# A minibinder against a Saprospiraceae endonuclease domain-containing protein

The target was an endonuclease domain-containing protein from Saprospiraceae, possibly a single domain of it.

Target sequence: MSTSMHYGAKKSTFLFALQLRKNLTPAEKFLWEFLRRHLMKYRFKCQHPTWIYVVDFYCHPLKFVIEVDGSIHLLKEIHENDVDRETNLKSFGLNILRFTNDEVLHDSLKVIQKIEQKIEELSTAVNFKSKTKSPL

Starting binder: DNDEELIEMYANETIKLIVRIRRIEIKMEKGGPSEKLEKRYRKLMKALSKAEKEFIKAYKRYERRKKAQ

Folding the sequences together gives this model.
Amino acid sequence: MSTSMHYGAKKSTFLFALQLRKNLTPAEKFLWEFLRRHLMKYRFKCQHPTWIYVVDFYCHPLKFVIEVDGSIHLLKEIHENDVDRETNLKSFGLNILRFTNDEVLHDSLKVIQKIEQKIEELSTAVNFKSKTKSPL
Amino acid sequence: DNDEELIEMYANETIKLIVRIRRIEIKMEKGGPSEKLEKRYRKLMKALSKAEKEFIKAYKRYERRKKAQ
């Protein structure tokens, strides 16, 4: 399993990510403003190339992906065209948390609380694994 | 676009409120609640509810225009 932060992404995927960063939806812009400035000690990347996909937000130390679904990411659907996207992303050991546009817009405090709770869970699991070889 | 500017304005207001609310929640979690913190929390939660209503209005207007195109 690849541990590089881009999982073998090619130049075309990086160029696509650049295009997506210029065309964020309102829900994506909202989350990005929060994630880039207001999260604990973990830095996120926006529209991050990951193998043949671009994920909305990515934190490499936690292998944590946040995605906003709902309103169509038309550029991603046209470009990626892969029904196994979630299964493939999970096969890289990525931890995926998904929200709809409606959740982000109608319940933004709850969305942020869930993200912060997930970061706490993942950071605890990383520390536990690095200190012991036996899981639990 | 005026709808996109309104969405951005209300989103920024909502983010500022959420940051302040999260700081209070963390303080109460670590040091326990107090009447002062609880009053501040309730006031900010009311402000957040109001800001979210405006944010949702602006977004729904934007989404309807996008679907009509």
């Amino acid at each position: 399993m690849s541990t590089s932060m881009h999982y073998g992404a090619k130049k075309s995927t990086f160029l696509f990510a650049l295009q997506l960063r210029k065309n964020l939806t309102p829900a994506e812009k909202f989350l990005w403003e929060f994630l880039r400035r207001h999260l604990m000690k973990y830095r996120f990347k926006c529209q991050h190339p990951t193998w043949i996909y671009v994920v909305d937000f990515y934190c490499h130390p936690l292998k944590f992906v946040i995605e906003v679904d709902g309103s169509i990411h038309l550029l991603k659907e046209i470009h990626e065209n892969d029904v196994d996207r979630e299964t493939n992303l999970k096969s890289f050991g990525l931890n995926i948390l998904r929200f709809t546009n409606d959740e982000v817009l109608h319940d933004s405090l709850k969305v942020i609380q869930k993200i912060e709770q997930k970061i706490e869970e993942l950071s605890t699991a990383v520390n536990f694994k690095s200190k012991t070889k036996s899981p639990l | 676009d005026n709808d996109e500017e309104l969405i951005e304005m209300y989103a920024n207001e909502t983010i500022k409120l959420i940051v302040r609310i999260r700081r209070i929640e963390i303080k109460m979690e670590k040091g326990g609640p107090s009447e002062k913190l609880e009053k501040r929390y309730r006031k900010l939660m009311k402000a957040l509810s109001k800001a979210e209503k405006e944010f949702i209005k602006a977004y729904k207007r934007y989404e309807r225009r996008k679907k009509a195109q």

The binder laid two helices across a mostly helical site. On the first, Thr14, Ile15, Ile18 and Val19 covered a patch including target Phe30, Phe34, Leu109 and Ile112, while Arg22 and Glu25 reached target Glu116 and Gln113. The second ran past target Leu109, Ser108, Leu105 and Pro26.

Every structure and outcome here reflects a computational prediction, not a laboratory measurement. Each variant was made from the best design so far, called the parent, and compared with it.

## 1. E25D and E63F

Binder Glu25 hydrogen-bonded to target Gln113; Glu63, on the second helix, had no stable partner. The predicted call was far worse. The variant could not be placed reliably. Shorter aspartate may have fallen short of Gln113, but the two effects were not separated.

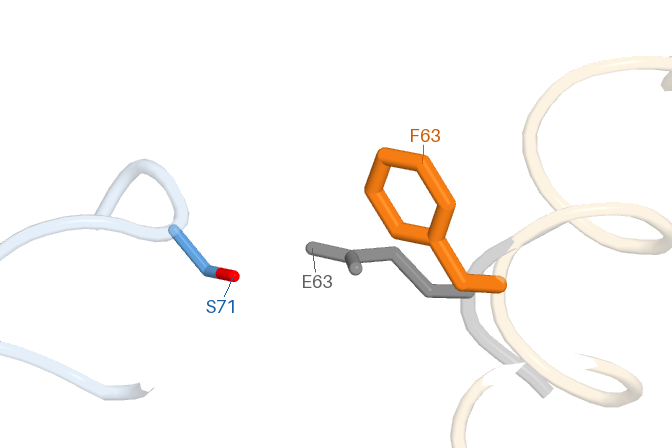
E63F overlaid on the parent's pose near target Ser71, with the old side chain gray, the new one orange and the target blue. Each close-up shows one of several predicted models, with close polar atoms joined by dashes; the text counts only contacts that most of the models share.

## 2. I18K

Binder Ile18 rested against target Ser108, Leu109 and Ile112. Taken alone, I18K was predicted to bind far less tightly than the parent. No dependable binding arrangement emerged, probably because burying a charge among hydrophobic side chains is costly.

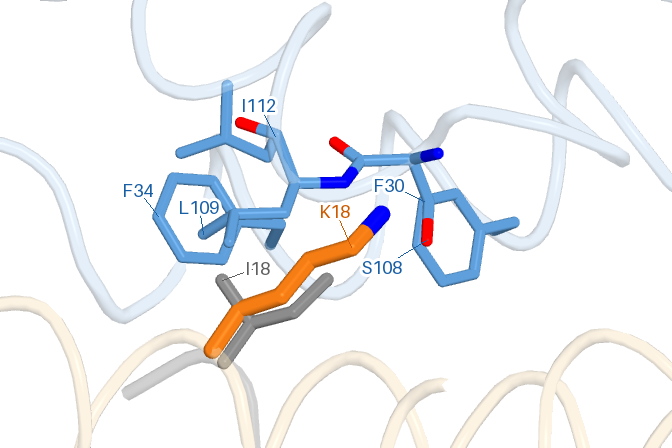
I18K overlaid on the parent's pose among target Phe30, Phe34, Leu109 and Ile112.

## 3. I26R

Binder Ile26, on the first helix, made no lasting target contact. In predicted binding against the parent, the advantage went to the variant. Arg26 formed a salt bridge with target Glu116, suggesting that length and positive charge captured a partner unavailable to isoleucine. Binder Phe55 also gained contact with target Phe30, while binder Val19 left target His38. I26R was carried forward.

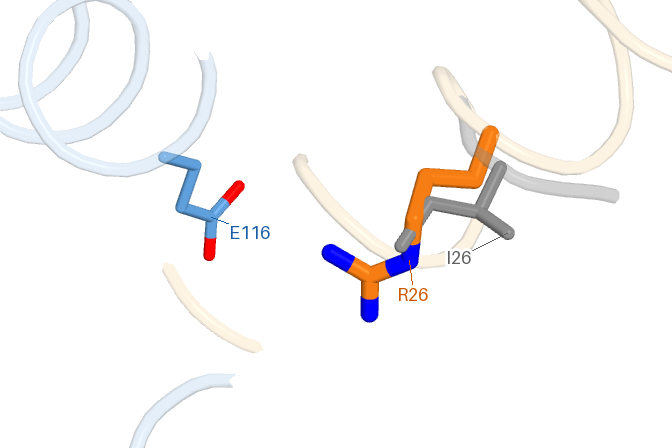
I26R with target Glu116.

## 4. I15L and E52Y

Binder Ile15 touched target Phe30, Phe34 and Arg37; second-helix Glu52 hydrogen-bonded to the side chain and backbone of target Ser108. With both substitutions introduced, the computed verdict was severe impairment. The variant's placement was uncertain. Altered branching at 15 or a bulky ring at 52 could have spoiled the fit.

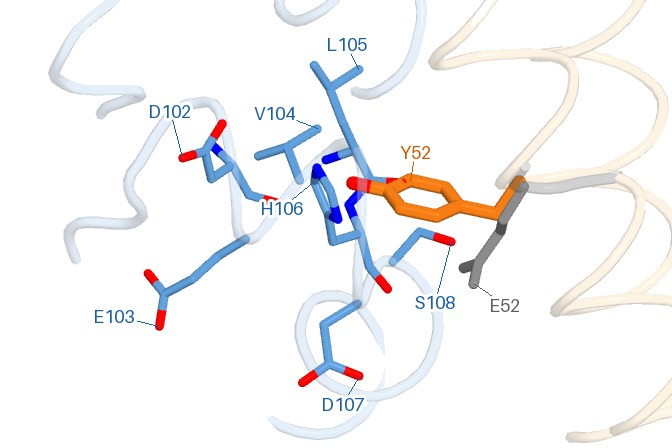
E52Y overlaid on the parent's pose near target Leu105, His106 and Ser108.

## 5. T14S

Binder Thr14 leaned on target Phe30. Bearing T14S, the binder was predicted to bind less strongly. Ser14 still touched Phe30, but binder Phe55 no longer did. Threonine's methyl group may have supported the packing around that ring.

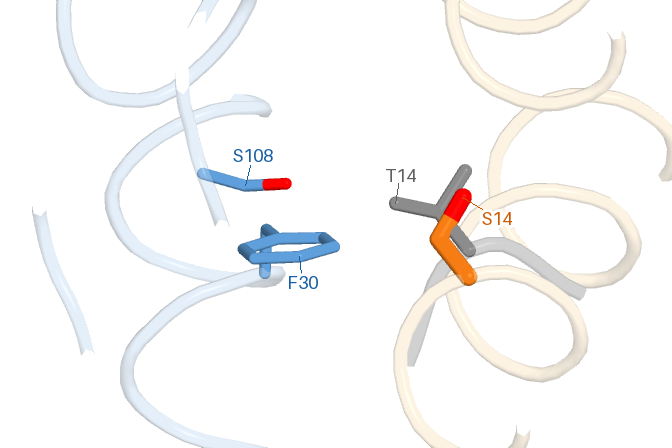
T14S with target Phe30 and Ser108.

## 6. L48D and E52N

On the binder's second helix, Leu48 contacted target Leu109, and Glu52 bonded to target Ser108. Against the target, this form performed far worse than the parent in prediction. Its contacts could not be assigned confidently. Aspartate beside a leucine plausibly carried a desolvation cost, though shortening residue 52 may also have mattered.

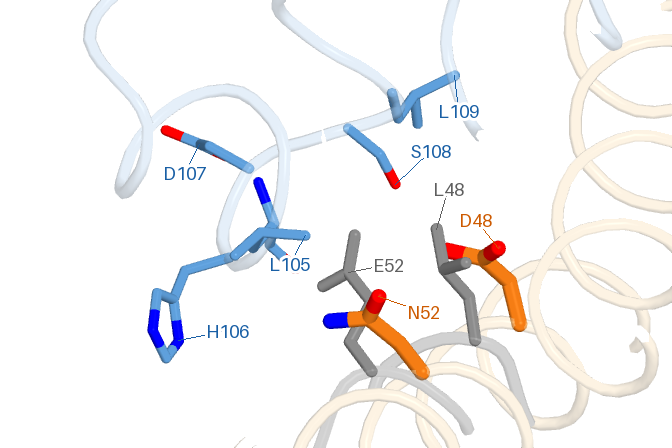
E52N and L48D with target Leu105, Ser108 and Leu109.

## 7. E25S and K60M

Binder Glu25 bonded to target Gln113, whereas second-helix Lys60 had no consistent contact. The computed call was far worse, with no settled position on the target. Serine may have been too short to keep the bond, although K60M could have contributed.

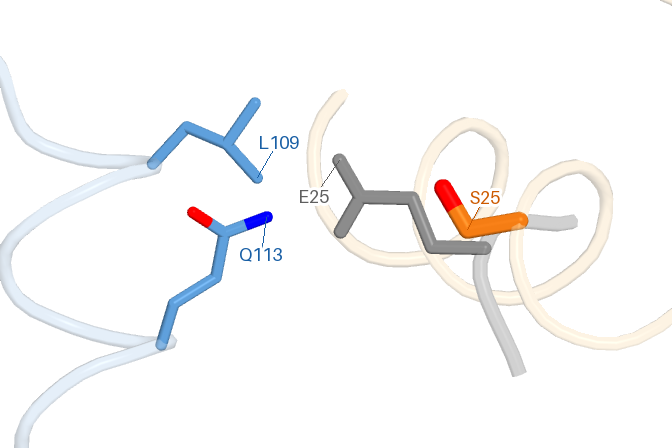
E25S with target Leu109 and Gln113.

## 8. E25Q and L48G

Binder Glu25 and Leu48 met target Gln113 and Leu109, respectively. Taken together, the substitutions were expected to give much looser binding than the parent's. No convincing complex emerged. Glutamine removes a charge, while glycine removes packing surface and destabilizes helices; either could have been responsible.

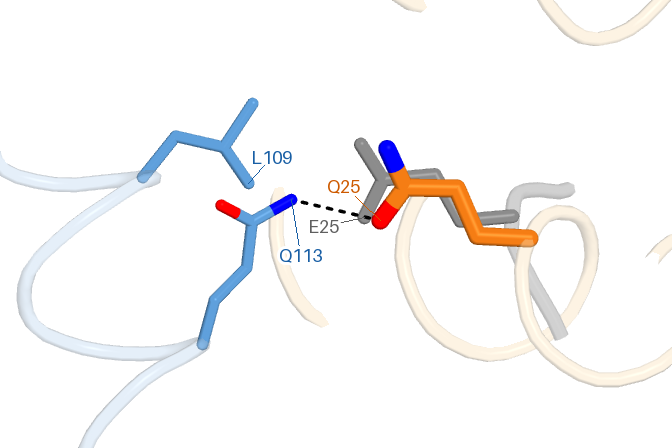
E25Q with target Leu109 and Gln113.

## 9. E25S and Y59Q

Binder Glu25 engaged target Gln113; second-helix Tyr59 lay against target Pro26 and Leu105 and hydrogen-bonded to Asn101. In modelled binding, the advantage went to the parent by a wide margin. The variant had no reliable placement. Both E25S variants thus fared poorly, although losing the aromatic ring offered another explanation here.

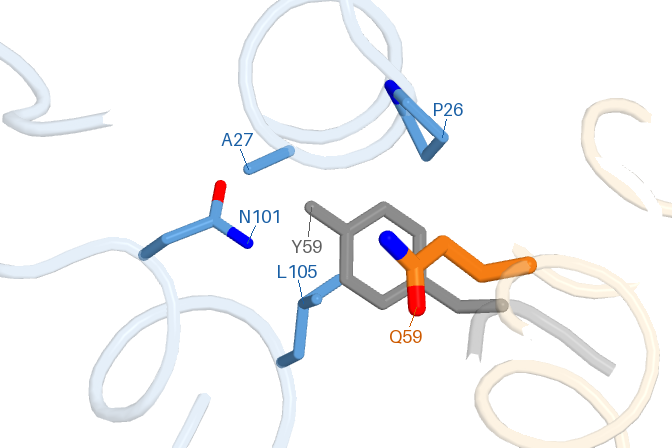
Y59Q with target Pro26, Asn101 and Leu105.

## 10. E25R

This substitution reversed the charge of binder Glu25, the partner of target Gln113. With E25R introduced, the predicted verdict was severe impairment, and the binding geometry was unresolved. This isolated position 25 as sensitive. Since aspartate, serine and glutamine also appeared only in losing variants, glutamate's reach and charge may both have mattered.

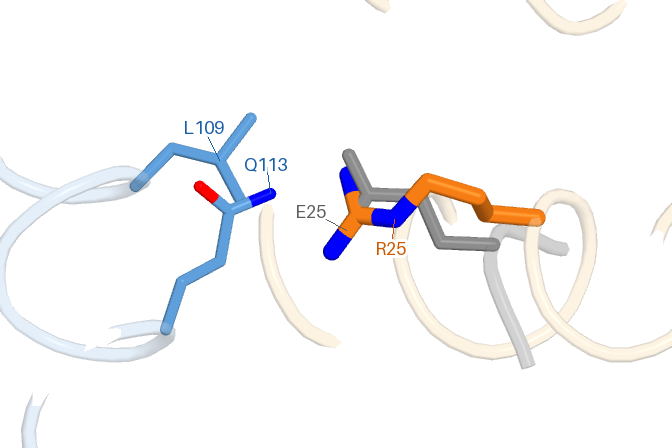
E25R with target Leu109 and Gln113.

## 11. R22L

Binder Arg22 lay along target Leu109 and Gln113 and formed a salt bridge with Glu116. Bearing R22L, the binder was predicted to bind far less strongly. Leu22 only grazed target Ile112, Gln113 and Glu116, and binder Glu52 lost its bond to the target Ser108 backbone. Leucine apparently lacked the length and charge this position needed.

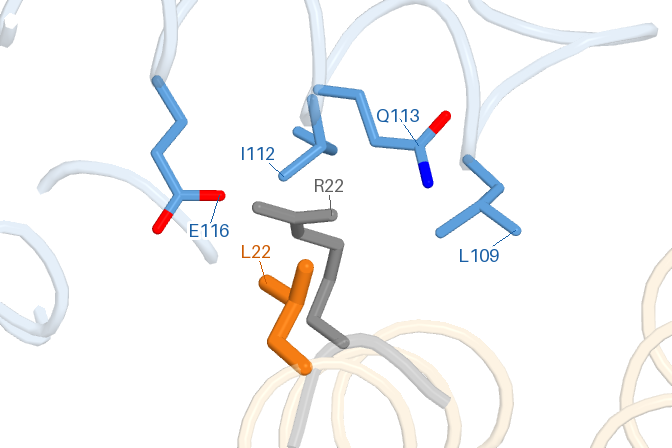
R22L with target Leu109, Ile112, Gln113 and Glu116.

## 12. E52M and Y59F

Binder Glu52 hydrogen-bonded to target Ser108; binder Tyr59 bonded to target Asn101 and touched Pro26 and Leu105. Against the target, this form was computed to perform better than the parent. Met52 nestled against target Phe30 and Leu105, and Phe59 against target Thr25, Pro26 and Lys29.

Binder Ile7 and Ala11 gained contacts with target Lys29 and Glu33, respectively, though binder Glu8 approached the like-charged Glu33 and packing on target Ser108 and His106 was lost. New nonpolar contact seemingly outweighed the lost hydrogen bonds. Neither substitution could be credited alone, and both were carried forward.

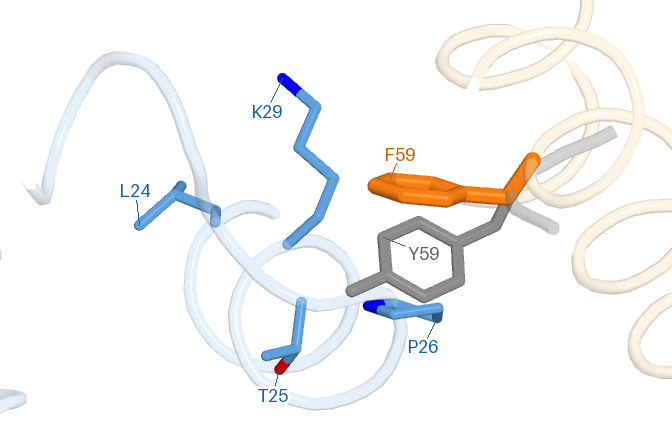
Y59F, with the old binder overlaid on the new pose, near target Thr25, Pro26 and Lys29.

## 13. F55Y

Binder Phe55, on the second helix, sat against target Pro26, Lys29 and Phe30. The predicted call was far worse. Tyr55 still touched Pro26 and Phe30 and hydrogen-bonded to their backbone, while binder Ile7 lost target Lys29. These contacts did not explain so large a drop; burying the hydroxyl may have cost more than its bonds returned.

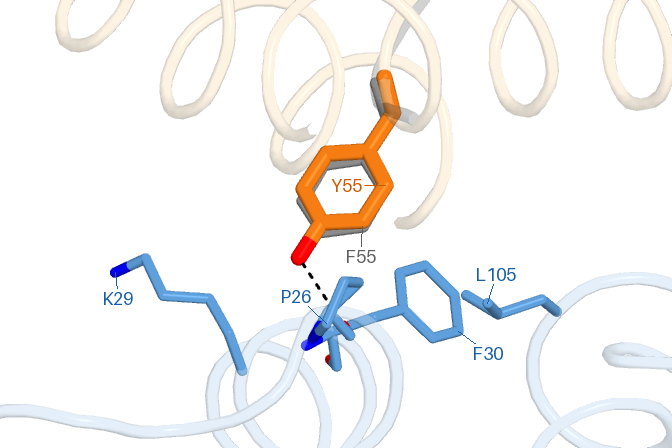
F55Y with target Pro26, Lys29, Phe30 and Leu105.

## 14. E8S and F55R

Binder Glu8, on the first helix, lay near target Glu33; binder Phe55 covered target Pro26, Lys29 and Phe30. Taken together, the substitutions were predicted to weaken binding greatly. The binder shifted, Ser8 found no stable partner, and Arg55 touched target Phe30 and Leu105, bonding to Ser108 and the Leu105 backbone. Binder Ile7, Ala11 and Ile18 lost their contacts with target Lys29, Glu33 and Phe30, respectively. As with tyrosine, polarity at 55 seemed unsuitable, though E8S was not tested separately.

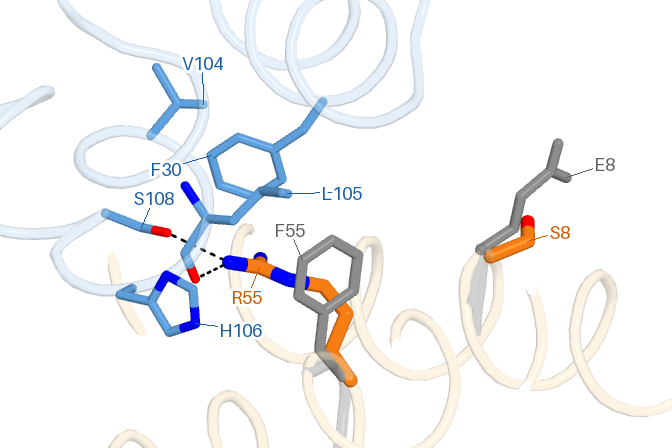
F55R and E8S, with the old binder overlaid on the new pose, near target Phe30, Leu105 and Ser108.

## 15. A11L and M45R

Binder Ala11, on the first helix, touched target Glu33; Met45, on the second, touched target Leu109. In predicted binding against the parent, the advantage went to the variant. Leu11 spanned target Lys29, Phe30 and Glu33, and Arg45 kept the Leu109 contact. Binder Ile18 gained target Phe34, while binder Arg22 left Leu109. Leucine plausibly filled space that alanine had left open, but the gain belonged to the pair. Both were carried forward.

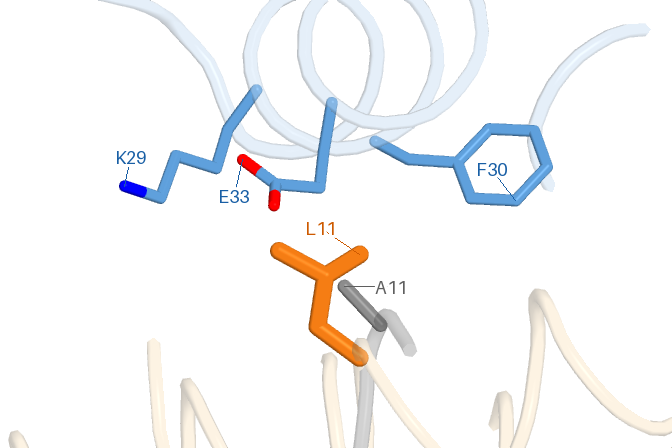
A11L with target Lys29, Phe30 and Glu33.

## 16. R23K and M52Q

Binder Arg23, on the first helix, had no persistent contact; binder Met52 pressed on target Phe30 and Leu105. With both substitutions introduced, the computed verdict was severe impairment. Lys23 remained unengaged, while Gln52 hydrogen-bonded to target Ser108 and the Leu105 backbone. Binder Phe55 lost target Phe30, and binder Phe59 lost target Thr25 and Lys29. Trading packing for polar bonds at 52 was the likelier cause, although it was not isolated.

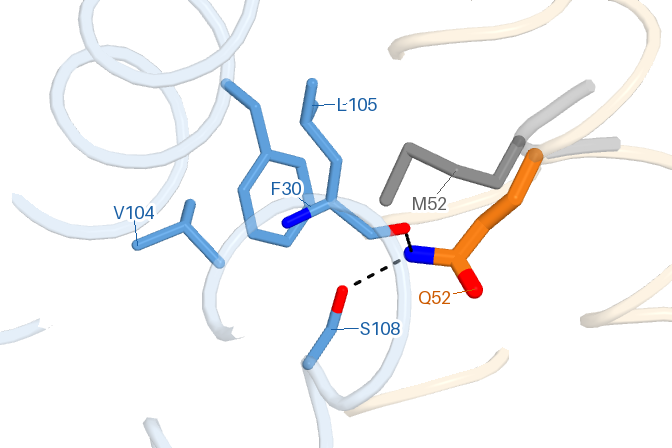
M52Q with target Phe30, Leu105 and Ser108.

## What this target wants from a binder

The best design was variant 15, which carried A11L, I26R, M45R, E52M and Y59F. It was predicted to bind far better than the start, with a confidently modelled interface.

Final binder: DNDEELIEMYLNETIKLIVRIRRIERKMEKGGPSEKLEKRYRKLRKALSKAMKEFIKAFKRYERRKKAQ

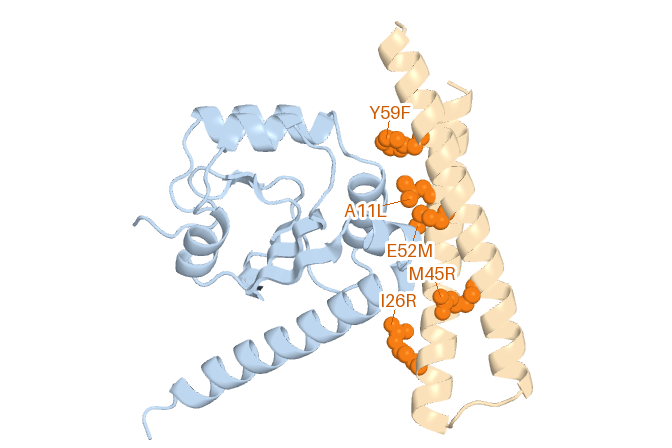
The final complex, with the target pale blue, the binder pale orange and the side chains that differ from the start as orange spheres.

The predictions favored a largely nonpolar center, with binder Leu11, Thr14, Ile15, Ile18, Leu48, Met52 and Phe55 covering target Phe30, Phe34, Leu105 and Leu109. Binder Phe59 extended this surface over target Pro26. At the polar end, they favored long, charged side chains: arginines at binder 22 and 26 facing target Glu116, and glutamate at 25, although its bond to target Gln113 was not evident in the final model.

The predictions disfavored lysine at binder 18, leucine at 22, arginine at 25, tyrosine at 55 and, less severely, serine at 14. Paired substitutions also cautioned against aspartate or glycine at 48, glutamine at 52 and arginine at 55. Around target Phe30 and Leu105, added hydrogen bonds appeared to be a poor exchange for nonpolar packing.